What does this Dabb family protein want from a nanobody binder?

The target is a Dabb family protein from bacteria, and the chain used here may be a single domain of it. The binder is a nanobody, which meets its target through three loops, CDR1, CDR2 and CDR3. Residues are numbered straight along each chain as shown, not by an antibody scheme.

Target sequence: MIRHIVMWKLKDFPKAEIKALNADRLKVELYALKKEIVQIKALNVGFNINTENEYDVMLEVIFDNFDDLMIYQKHPAHLRVVEFLKTIRDLKAAIDFEI

Starting nanobody: EVQLLESGGGLVQAGDSLRLSCAASGRTISTNAMGWFRQAPGKEREFVAAISASGRSTYYADSVKGRFTISRDNAKNTVYLQMNSLKPEDTAIYYCAAQGYDLEYGSSFEEVMEYWGQGTQVTVSS

Here is the predicted structure of the unmutated complex.
Amino acid sequence: MIRHIVMWKLKDFPKAEIKALNADRLKVELYALKKEIVQIKALNVGFNINTENEYDVMLEVIFDNFDDLMIYQKHPAHLRVVEFLKTIRDLKAAIDFEI
Amino acid sequence: EVQLLESGGGLVQAGDSLRLSCAASGRTISTNAMGWFRQAPGKEREFVAAISASGRSTYYADSVKGRFTISRDNAKNTVYLQMNSLKPEDTAIYYCAAQGYDLEYGSSFEEVMEYWGQGTQVTVSS
């Protein structure tokens, strides 16, 4: 099985409520992927609670194999979330590994 | 894309209640933050209320806090504005708006809204 972990730092705005709206929307869109992409075996989203940490949002996705991860990455539903992420993120980090 | 249609406006007396609806078509709005804005004659459009995509967070202009309630029903692809204790100062065209998909910037609730309805008139007489 493959564990796919991504973290994002979201853009800060003068009105902090905008960042909160963007984080909330991102979580809703990420959880919706589980219903649209059959290759997803598990999906979890976490928000950072430690103000000393730089990253704001974490995504964990589990796949059966690397081919399923590749199908996920090219899936139209995932690509729509990527387009939203490009407008609201400053940083991205990712790691994929076998479990 | 998303098309938004407001309804429920009309003429009411001060102290009355009114419920506005915003029906979305073309795409579901279950993943979009939504808002209500209003424009009185001779004034700039102003923020009224916003609701997060999940519905767990709501935000209001100071002038309507305690009187107006924004809500959403994602199964019906619809957002609502319950307006209680209406005042003549609430007279305006009310617009529904949805957060966009290709946001490059935004420092206000209005600036993050990409899709807008054509508005519904609310008139409050003394």

The starting design sat mostly on a target helix, with the loop just before it at the edge. From CDR1, the binder's Thr31 lay against the target's Val28 and Glu29, and Ala33 against Leu21. In CDR2, Ser52, Ala53 and Ser54 gathered around the target's Asp24, with backbone hydrogen bonds from Ala53 and Ser54, while Tyr59 covered Glu17 and Leu21. Arg56 sat near Lys27, a like charge. In CDR3, Gln99 hydrogen-bonded to Asn22 and Arg25, the backbone of Gly100 bonded to Arg25, and Tyr101 rested on Arg25. Phe109 covered Lys15, Glu17, Ile18 and Leu21, and Val112 touched Ile18.

Everything below, structures and outcomes alike, was computed from predicted models of the interface, not measured, so whether any of these designs really binds is unknown.

The first variant carried two CDR3 replacements, Y101F and Y105I. Its predicted binding was weaker than the starting design's, so neither was kept. Tyr101 had rested on the target's Arg25; Phe101 made only light contact with Arg25, Phe84 and Thr87. Ile105 did find Phe13, where Tyr105 had held nothing steadily, but Ala53 lost Val28. The looser hold at 101 may have contributed, though the pair can't be separated.

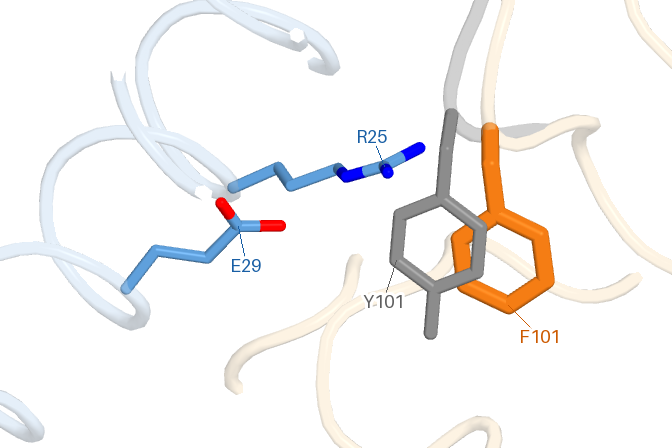
Close-up of Y101F, with the old side chain in gray, the new one in orange and the target's Arg25 and Glu29 in blue. Dashes in these pictures mark polar contacts in a single prediction; the text counts only contacts that most of the models share.

The next variant made one replacement in CDR3, F109L. The modelled interface came out about level, and the running best stayed as it was. Phe109 had lain across the target's Lys15, Glu17, Ile18 and Leu21, whereas Leu109 touched Glu17, Ile18 and Leu21 only lightly. Leucine is smaller but still nonpolar, which probably kept it acceptable beside Ile18 and Leu21.

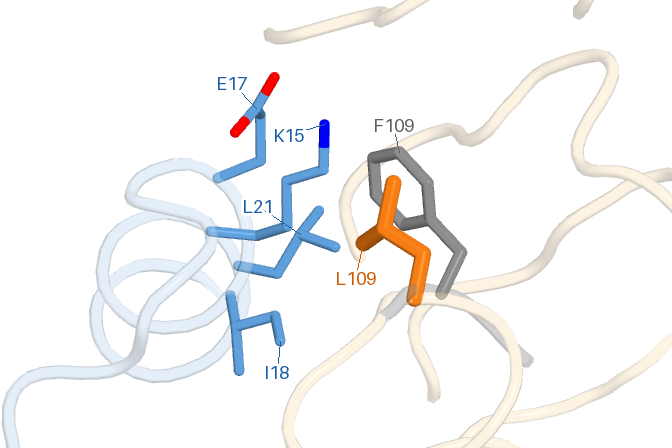
Close-up of F109L with the target's Lys15, Glu17, Ile18 and Leu21.

Then came a CDR2 pair, S52T and A53L. Predicted affinity decreased by a large margin, and the pair was dropped. Ser52 had rested on the target's Asp24, and Ala53 had bonded to Asp24 through its backbone while lying against Arg25 and Val28. The variant's model was too uncertain to read new contacts from. Both new side chains are larger, so crowding in this close-fitting stretch is a reasonable guess.

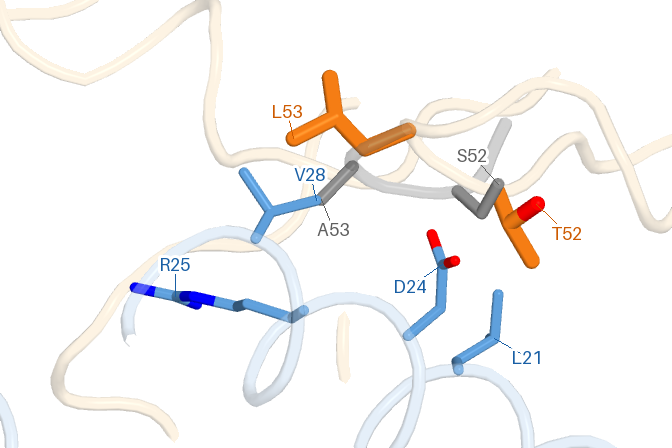
Close-up of A53L and S52T with the target's Leu21, Asp24, Arg25 and Val28.

Another variant combined A53R in CDR2 with G100Q in CDR3. The modelled interface deteriorated badly, and the running best was unchanged. Ala53 had the contacts just described, and the backbone of Gly100 had hydrogen-bonded to the target's Arg25. Again the model placed the binder too unreliably to show what replaced them. Both replacements put long side chains where there had been little or none, so bulk is the likeliest problem, though neither was tested alone here.

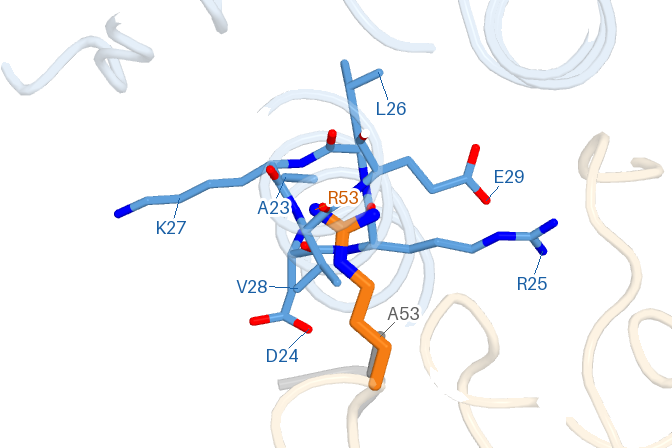
Close-up of A53R, the variant laid onto the earlier design's pose, with the target's Ala23, Asp24, Arg25, Leu26, Lys27, Val28 and Glu29.

A single CDR3 replacement followed, S107T. Predicted binding was essentially unchanged, and serine stayed. Ser107 had brushed the target's Pro14 and Lys15; Thr107 brushed Phe13, Lys15 and Ile18 instead. The two side chains are close in size and polarity, which fits the flat result.

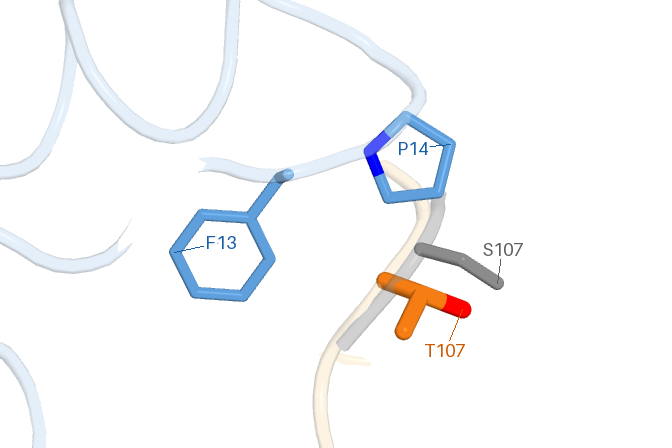
Close-up of S107T with the target's Phe13 and Pro14.

Next, four CDR3 replacements went in together: Q99A, G106Y, F109I and V112D. Predicted affinity fell sharply, and none was kept. Gln99 had hydrogen-bonded to the target's Asn22 and Arg25, Gly106 had grazed Phe13 and Ile18, Phe109 had covered the Lys15 to Leu21 stretch, and Val112 had sat on Ile18. No trustworthy new contacts could be read. Losing the glutamine's hydrogen bonds and setting a charged aspartate by Ile18 both look unfavorable, but the blame can't be divided.

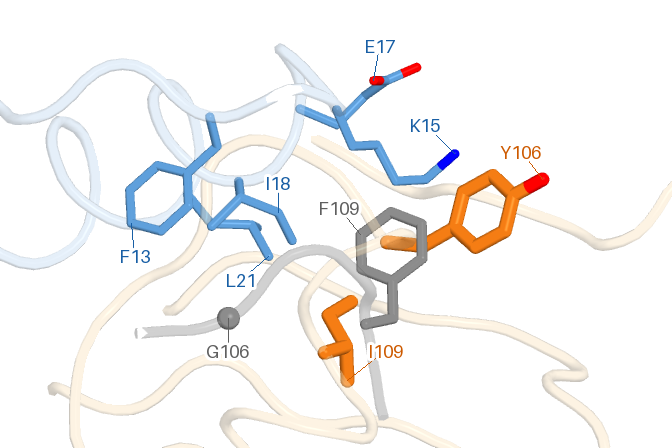
Close-up of F109I and G106Y, the variant laid onto the earlier design's pose, with the target's Phe13, Lys15, Glu17, Ile18 and Leu21.

Position 105 came up again, this time alone, as Y105E. The modelled interface improved, and Glu105 was carried forward into a new running best. Tyr105 had made no steady contact with the target, and Glu105 made only a light one with Phe13. That is too little to explain the gain, so the reason stays open.

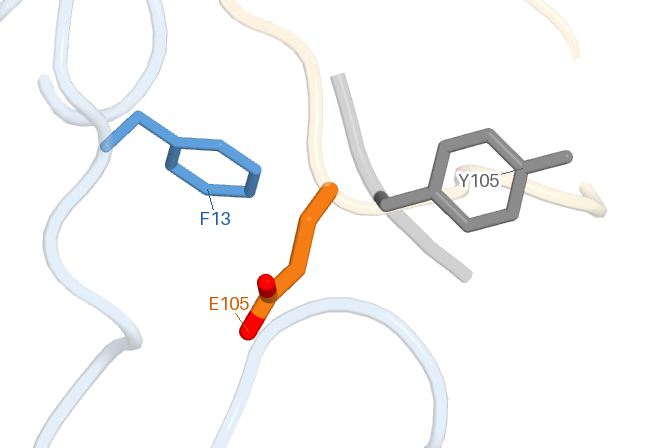
Close-up of Y105E with the target's Phe13.

On that background, T31S in CDR1 was paired with Y101F in CDR3. Predicted binding was stronger, and both replacements were kept. Thr31 had lain against the target's Val28 and Glu29; Ser31 kept Glu29 and gained a backbone hydrogen bond to Arg25. Tyr101 had rested on Phe84, and Phe101 covered both Arg25 and Phe84. Leu103 also picked up Phe13, while Ser107 let go of Pro14. A nonpolar aromatic ring plausibly suits Phe84, but the pair shares the credit.

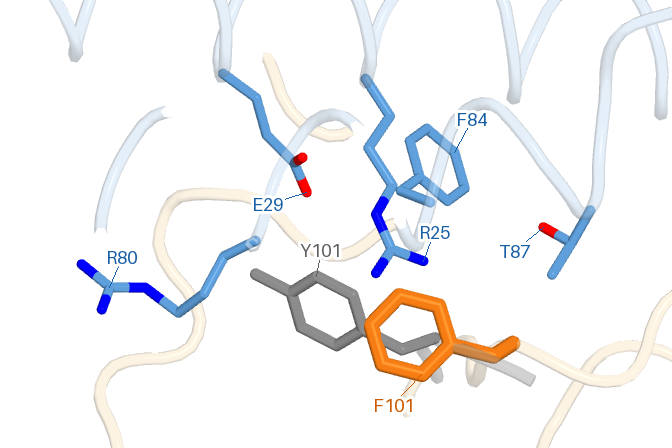
Close-up of Y101F with the target's Arg25, Glu29, Arg80, Phe84 and Thr87.

The following variant joined S54T in CDR2 to F101Y in CDR3. Predicted affinity dropped heavily, and the running best held. Thr54 kept the hydrogen bonds Ser54 had made to the target's Asp24 and lay against it as well. Tyr101 stayed on Arg25 and Phe84 and even added a backbone hydrogen bond to Thr87. The one listed loss was Leu103's contact with Phe13. These contacts don't account for so large a fall.

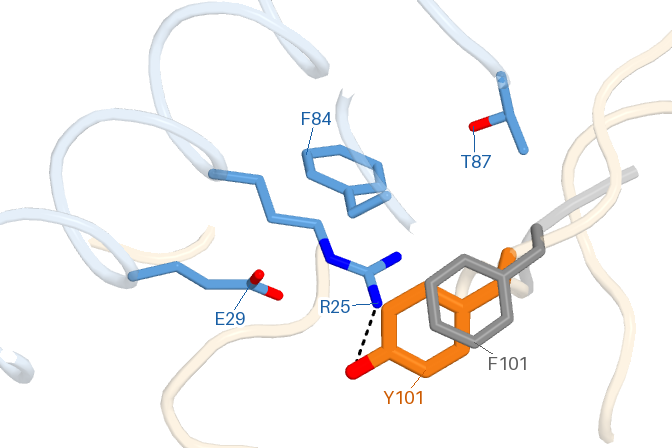
Close-up of F101Y with the target's Arg25, Glu29, Phe84 and Thr87.

Back in CDR2, one replacement was made, Y59R. The modelled interface worsened greatly, and tyrosine was retained. Tyr59 had covered the target's Glu17 and Leu21, and the variant's placement was too doubtful to say what Arg59 did. Arginine could in principle pair with Glu17, but it gives up the aromatic ring that had covered Leu21, and that is the likelier cost.

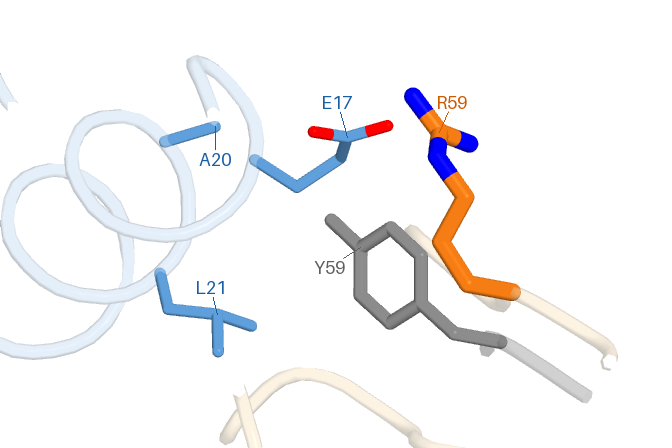
Close-up of Y59R with the target's Glu17, Ala20 and Leu21.

Position 101 was then changed by itself, F101P. Predicted binding became far weaker, and phenylalanine stayed. Phe101 had lain on the target's Arg25 and Phe84; Pro101 kept only a backbone hydrogen bond to Arg25. Gly106 also lost its backbone-to-backbone hydrogen bond with Lys15. The loss of the aromatic side chain from Phe84 probably mattered.

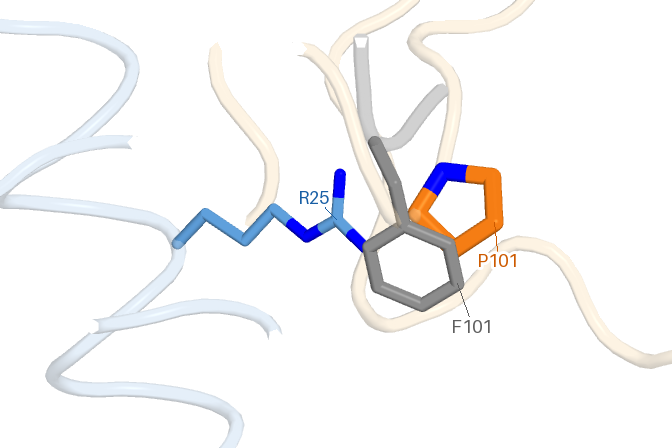
Close-up of F101P, the old binder laid onto the new pose, with the target's Arg25.

Its neighbor was changed next, G100E. The predicted interface suffered a large setback, and glycine was kept. The backbone of Gly100 had hydrogen-bonded to the target's Arg25, but Glu100 held nothing steadily, despite carrying a charge opposite to that arginine's. Gly106 again lost its bond with Lys15. Glycine has no side chain, so the likely trouble is the added bulk.

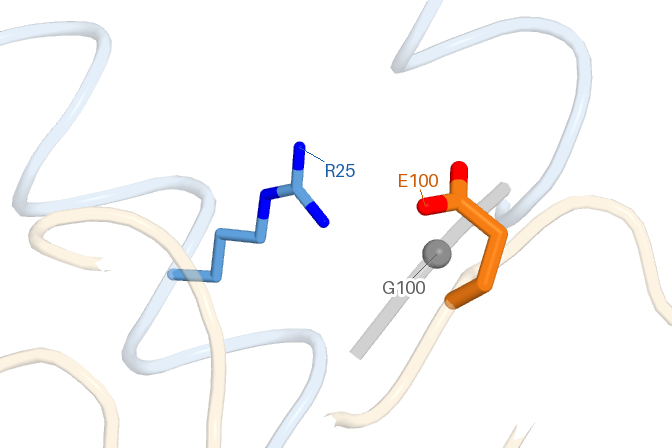
Close-up of G100E with the target's Arg25.

Another single CDR3 replacement was S107N. Predicted affinity was much the same, and the running best did not move. Ser107 had only skimmed the target's Pro14 and Lys15, while Asn107 sat more firmly on Pro14. One small polar residue had taken the place of another at the rim, which probably changed little overall.

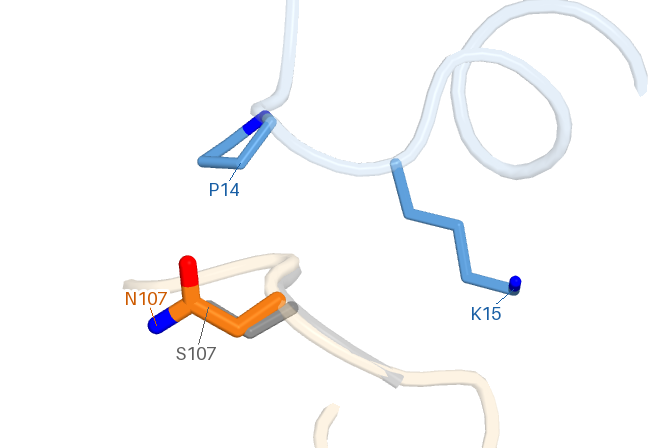
Close-up of S107N with the target's Pro14 and Lys15.

A four-part variant came next: S31T in CDR1, R56G in CDR2, and L103V and E105Y in CDR3. Its predicted binding was much weaker, and all four were set aside. Thr31 returned to the target's Val28 and Glu29 but lost the backbone hydrogen bond to Arg25. Gly56 removed the like charge near Lys27. Val103 gave up Phe13 for a faint touch on Thr87, while Tyr105 gained Phe13 and Ile88, and Gly106 lost its bond with Lys15. The extra contact at 105 evidently didn't compensate, but no single culprit stands out.

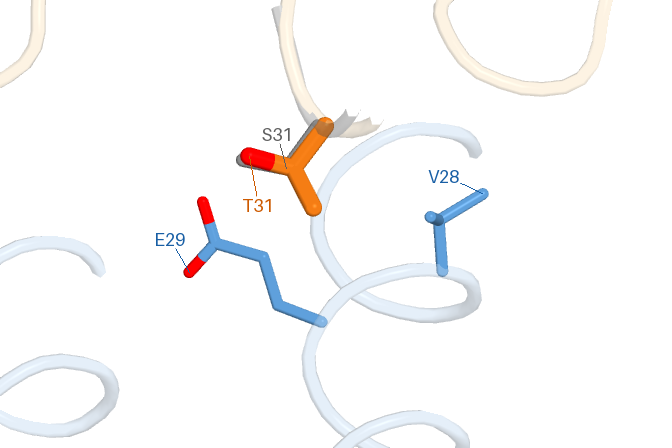
Close-up of S31T with the target's Val28 and Glu29.

Another set of four combined R56A in CDR2 with F101L, G106D and V112Q in CDR3. The modelled interface deteriorated severely, and nothing was carried over. Ala56 had no steady contact. Leu101 stayed on the target's Phe84 and gained a backbone hydrogen bond to Thr87, but left Arg25. Asp106 lost the backbone bond with Lys15, Gln112 still lay on Ile18, and Leu103 came off Phe13. Trading an aromatic residue for leucine at 101 may have hurt, but the set doesn't isolate it.

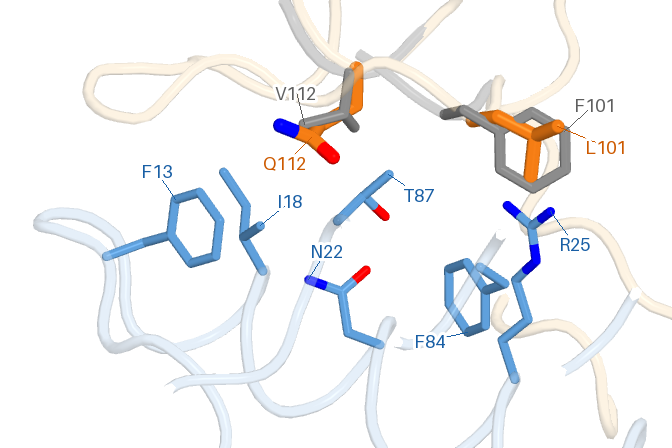
Close-up of F101L and V112Q with the target's Phe13, Ile18, Asn22, Arg25, Phe84 and Thr87.

Four CDR3 replacements were then made together: L103P, G106S, S107T and F109L. Predicted affinity increased, and all four entered the running best. Leu103 had sat on the target's Phe13; Pro103 reached Phe13, Thr87 and Ile88. Ser106 swapped Gly106's bond with Lys15 for light contact with Phe13, Pro14 and Ile18. Thr107 settled on Pro14, and Leu109 kept only Glu17 of Phe109's contacts. Nearby, Phe101 added Glu83 and Thr87, and Asp102 gained Thr87. S107T and F109L had each been neutral alone on the starting design, so the gain may owe more to the other two, or to the combination. Nonpolar Pro103 beside Phe13 and Ile88 makes chemical sense.

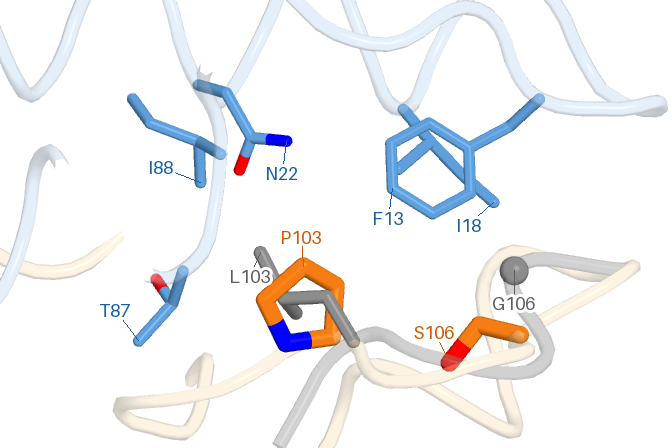
Close-up of L103P and G106S with the target's Phe13, Ile18, Asn22, Thr87 and Ile88.

The last variant put Y59R in CDR2 together with D102A in CDR3. Predicted binding was far weaker, and neither was accepted. This time Arg59 could be seen forming a salt bridge with the target's Glu17, but Tyr59's contact with Leu21 was gone. Ala102 moved from Thr87 to Phe13, and Glu104 formed a salt bridge with Lys11. Against that, Ser31 lost its backbone bond to Arg25, and Phe101 lost Glu83 and its backbone bond to Thr87. The new charge pairs evidently didn't make up for the lost contacts.

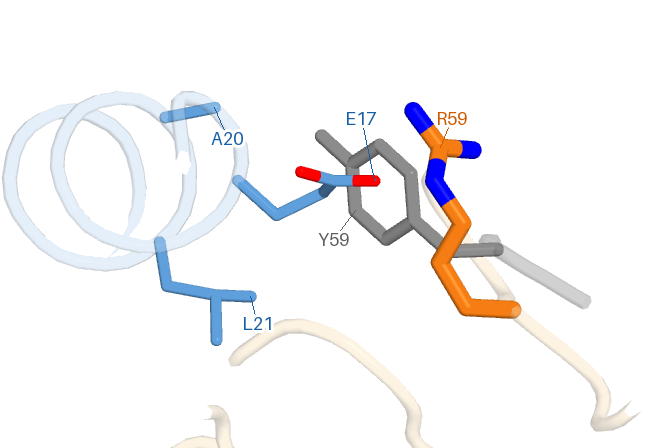
Close-up of Y59R with the target's Glu17, Ala20 and Leu21.

So the overall best was the design that had gained Y105E, then T31S and Y101F, then L103P, G106S, S107T and F109L. Its modelled interface was far better than the starting one, and its placement on the target was predicted with confidence.

Final design: EVQLLESGGGLVQAGDSLRLSCAASGRTISSNAMGWFRQAPGKEREFVAAISASGRSTYYADSVKGRFTISRDNAKNTVYLQMNSLKPEDTAIYYCAAQGFDPEESTSLEEVMEYWGQGTQVTVSS

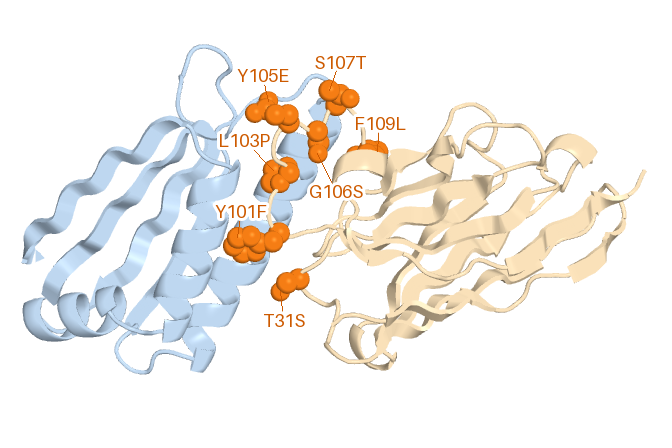
The whole final complex, with the target in pale blue, the binder in pale orange and the side chains that differ from the start as orange spheres.

As for what this target wants, the predictions favor a tyrosine at binder position 59, covering Glu17 and Leu21. Arginine there fell far behind both alone and in a pair, even when it formed a salt bridge with Glu17. They also favor glycine at 100, whose backbone bonds to Arg25; glutamate alone was costly, and glutamine came in a failed pair. Around Asp24, small residues at 52, 53 and 54 look best, though the larger ones were only tried in combinations.

At 101, phenylalanine is favored in the improved background, against Phe84 and Thr87. Proline alone was poor, and tyrosine and leucine went down in mixed sets. Phenylalanine also did worse in its first outing, alongside Y105I, so its benefit seems to depend on context. Ser31 arrived with it and offers a backbone bond to Arg25. Proline at 103, facing Phe13, Thr87 and Ile88, and serine at 106 are promising but were never tested alone.

Glutamate at 105 helped by itself, for reasons the contacts don't show. Position 107 is forgiving of small polar residues, and 109 accepted phenylalanine or leucine about equally in the starting design. Gln99, bonded to Asn22, and Val112, against Ile18, are sensible to keep, though their replacements failed only in groups. Above all, the predictions advise against adding bulk at 100, giving up the aromatic ring at 59, or counting on a new salt bridge to pay for lost contacts.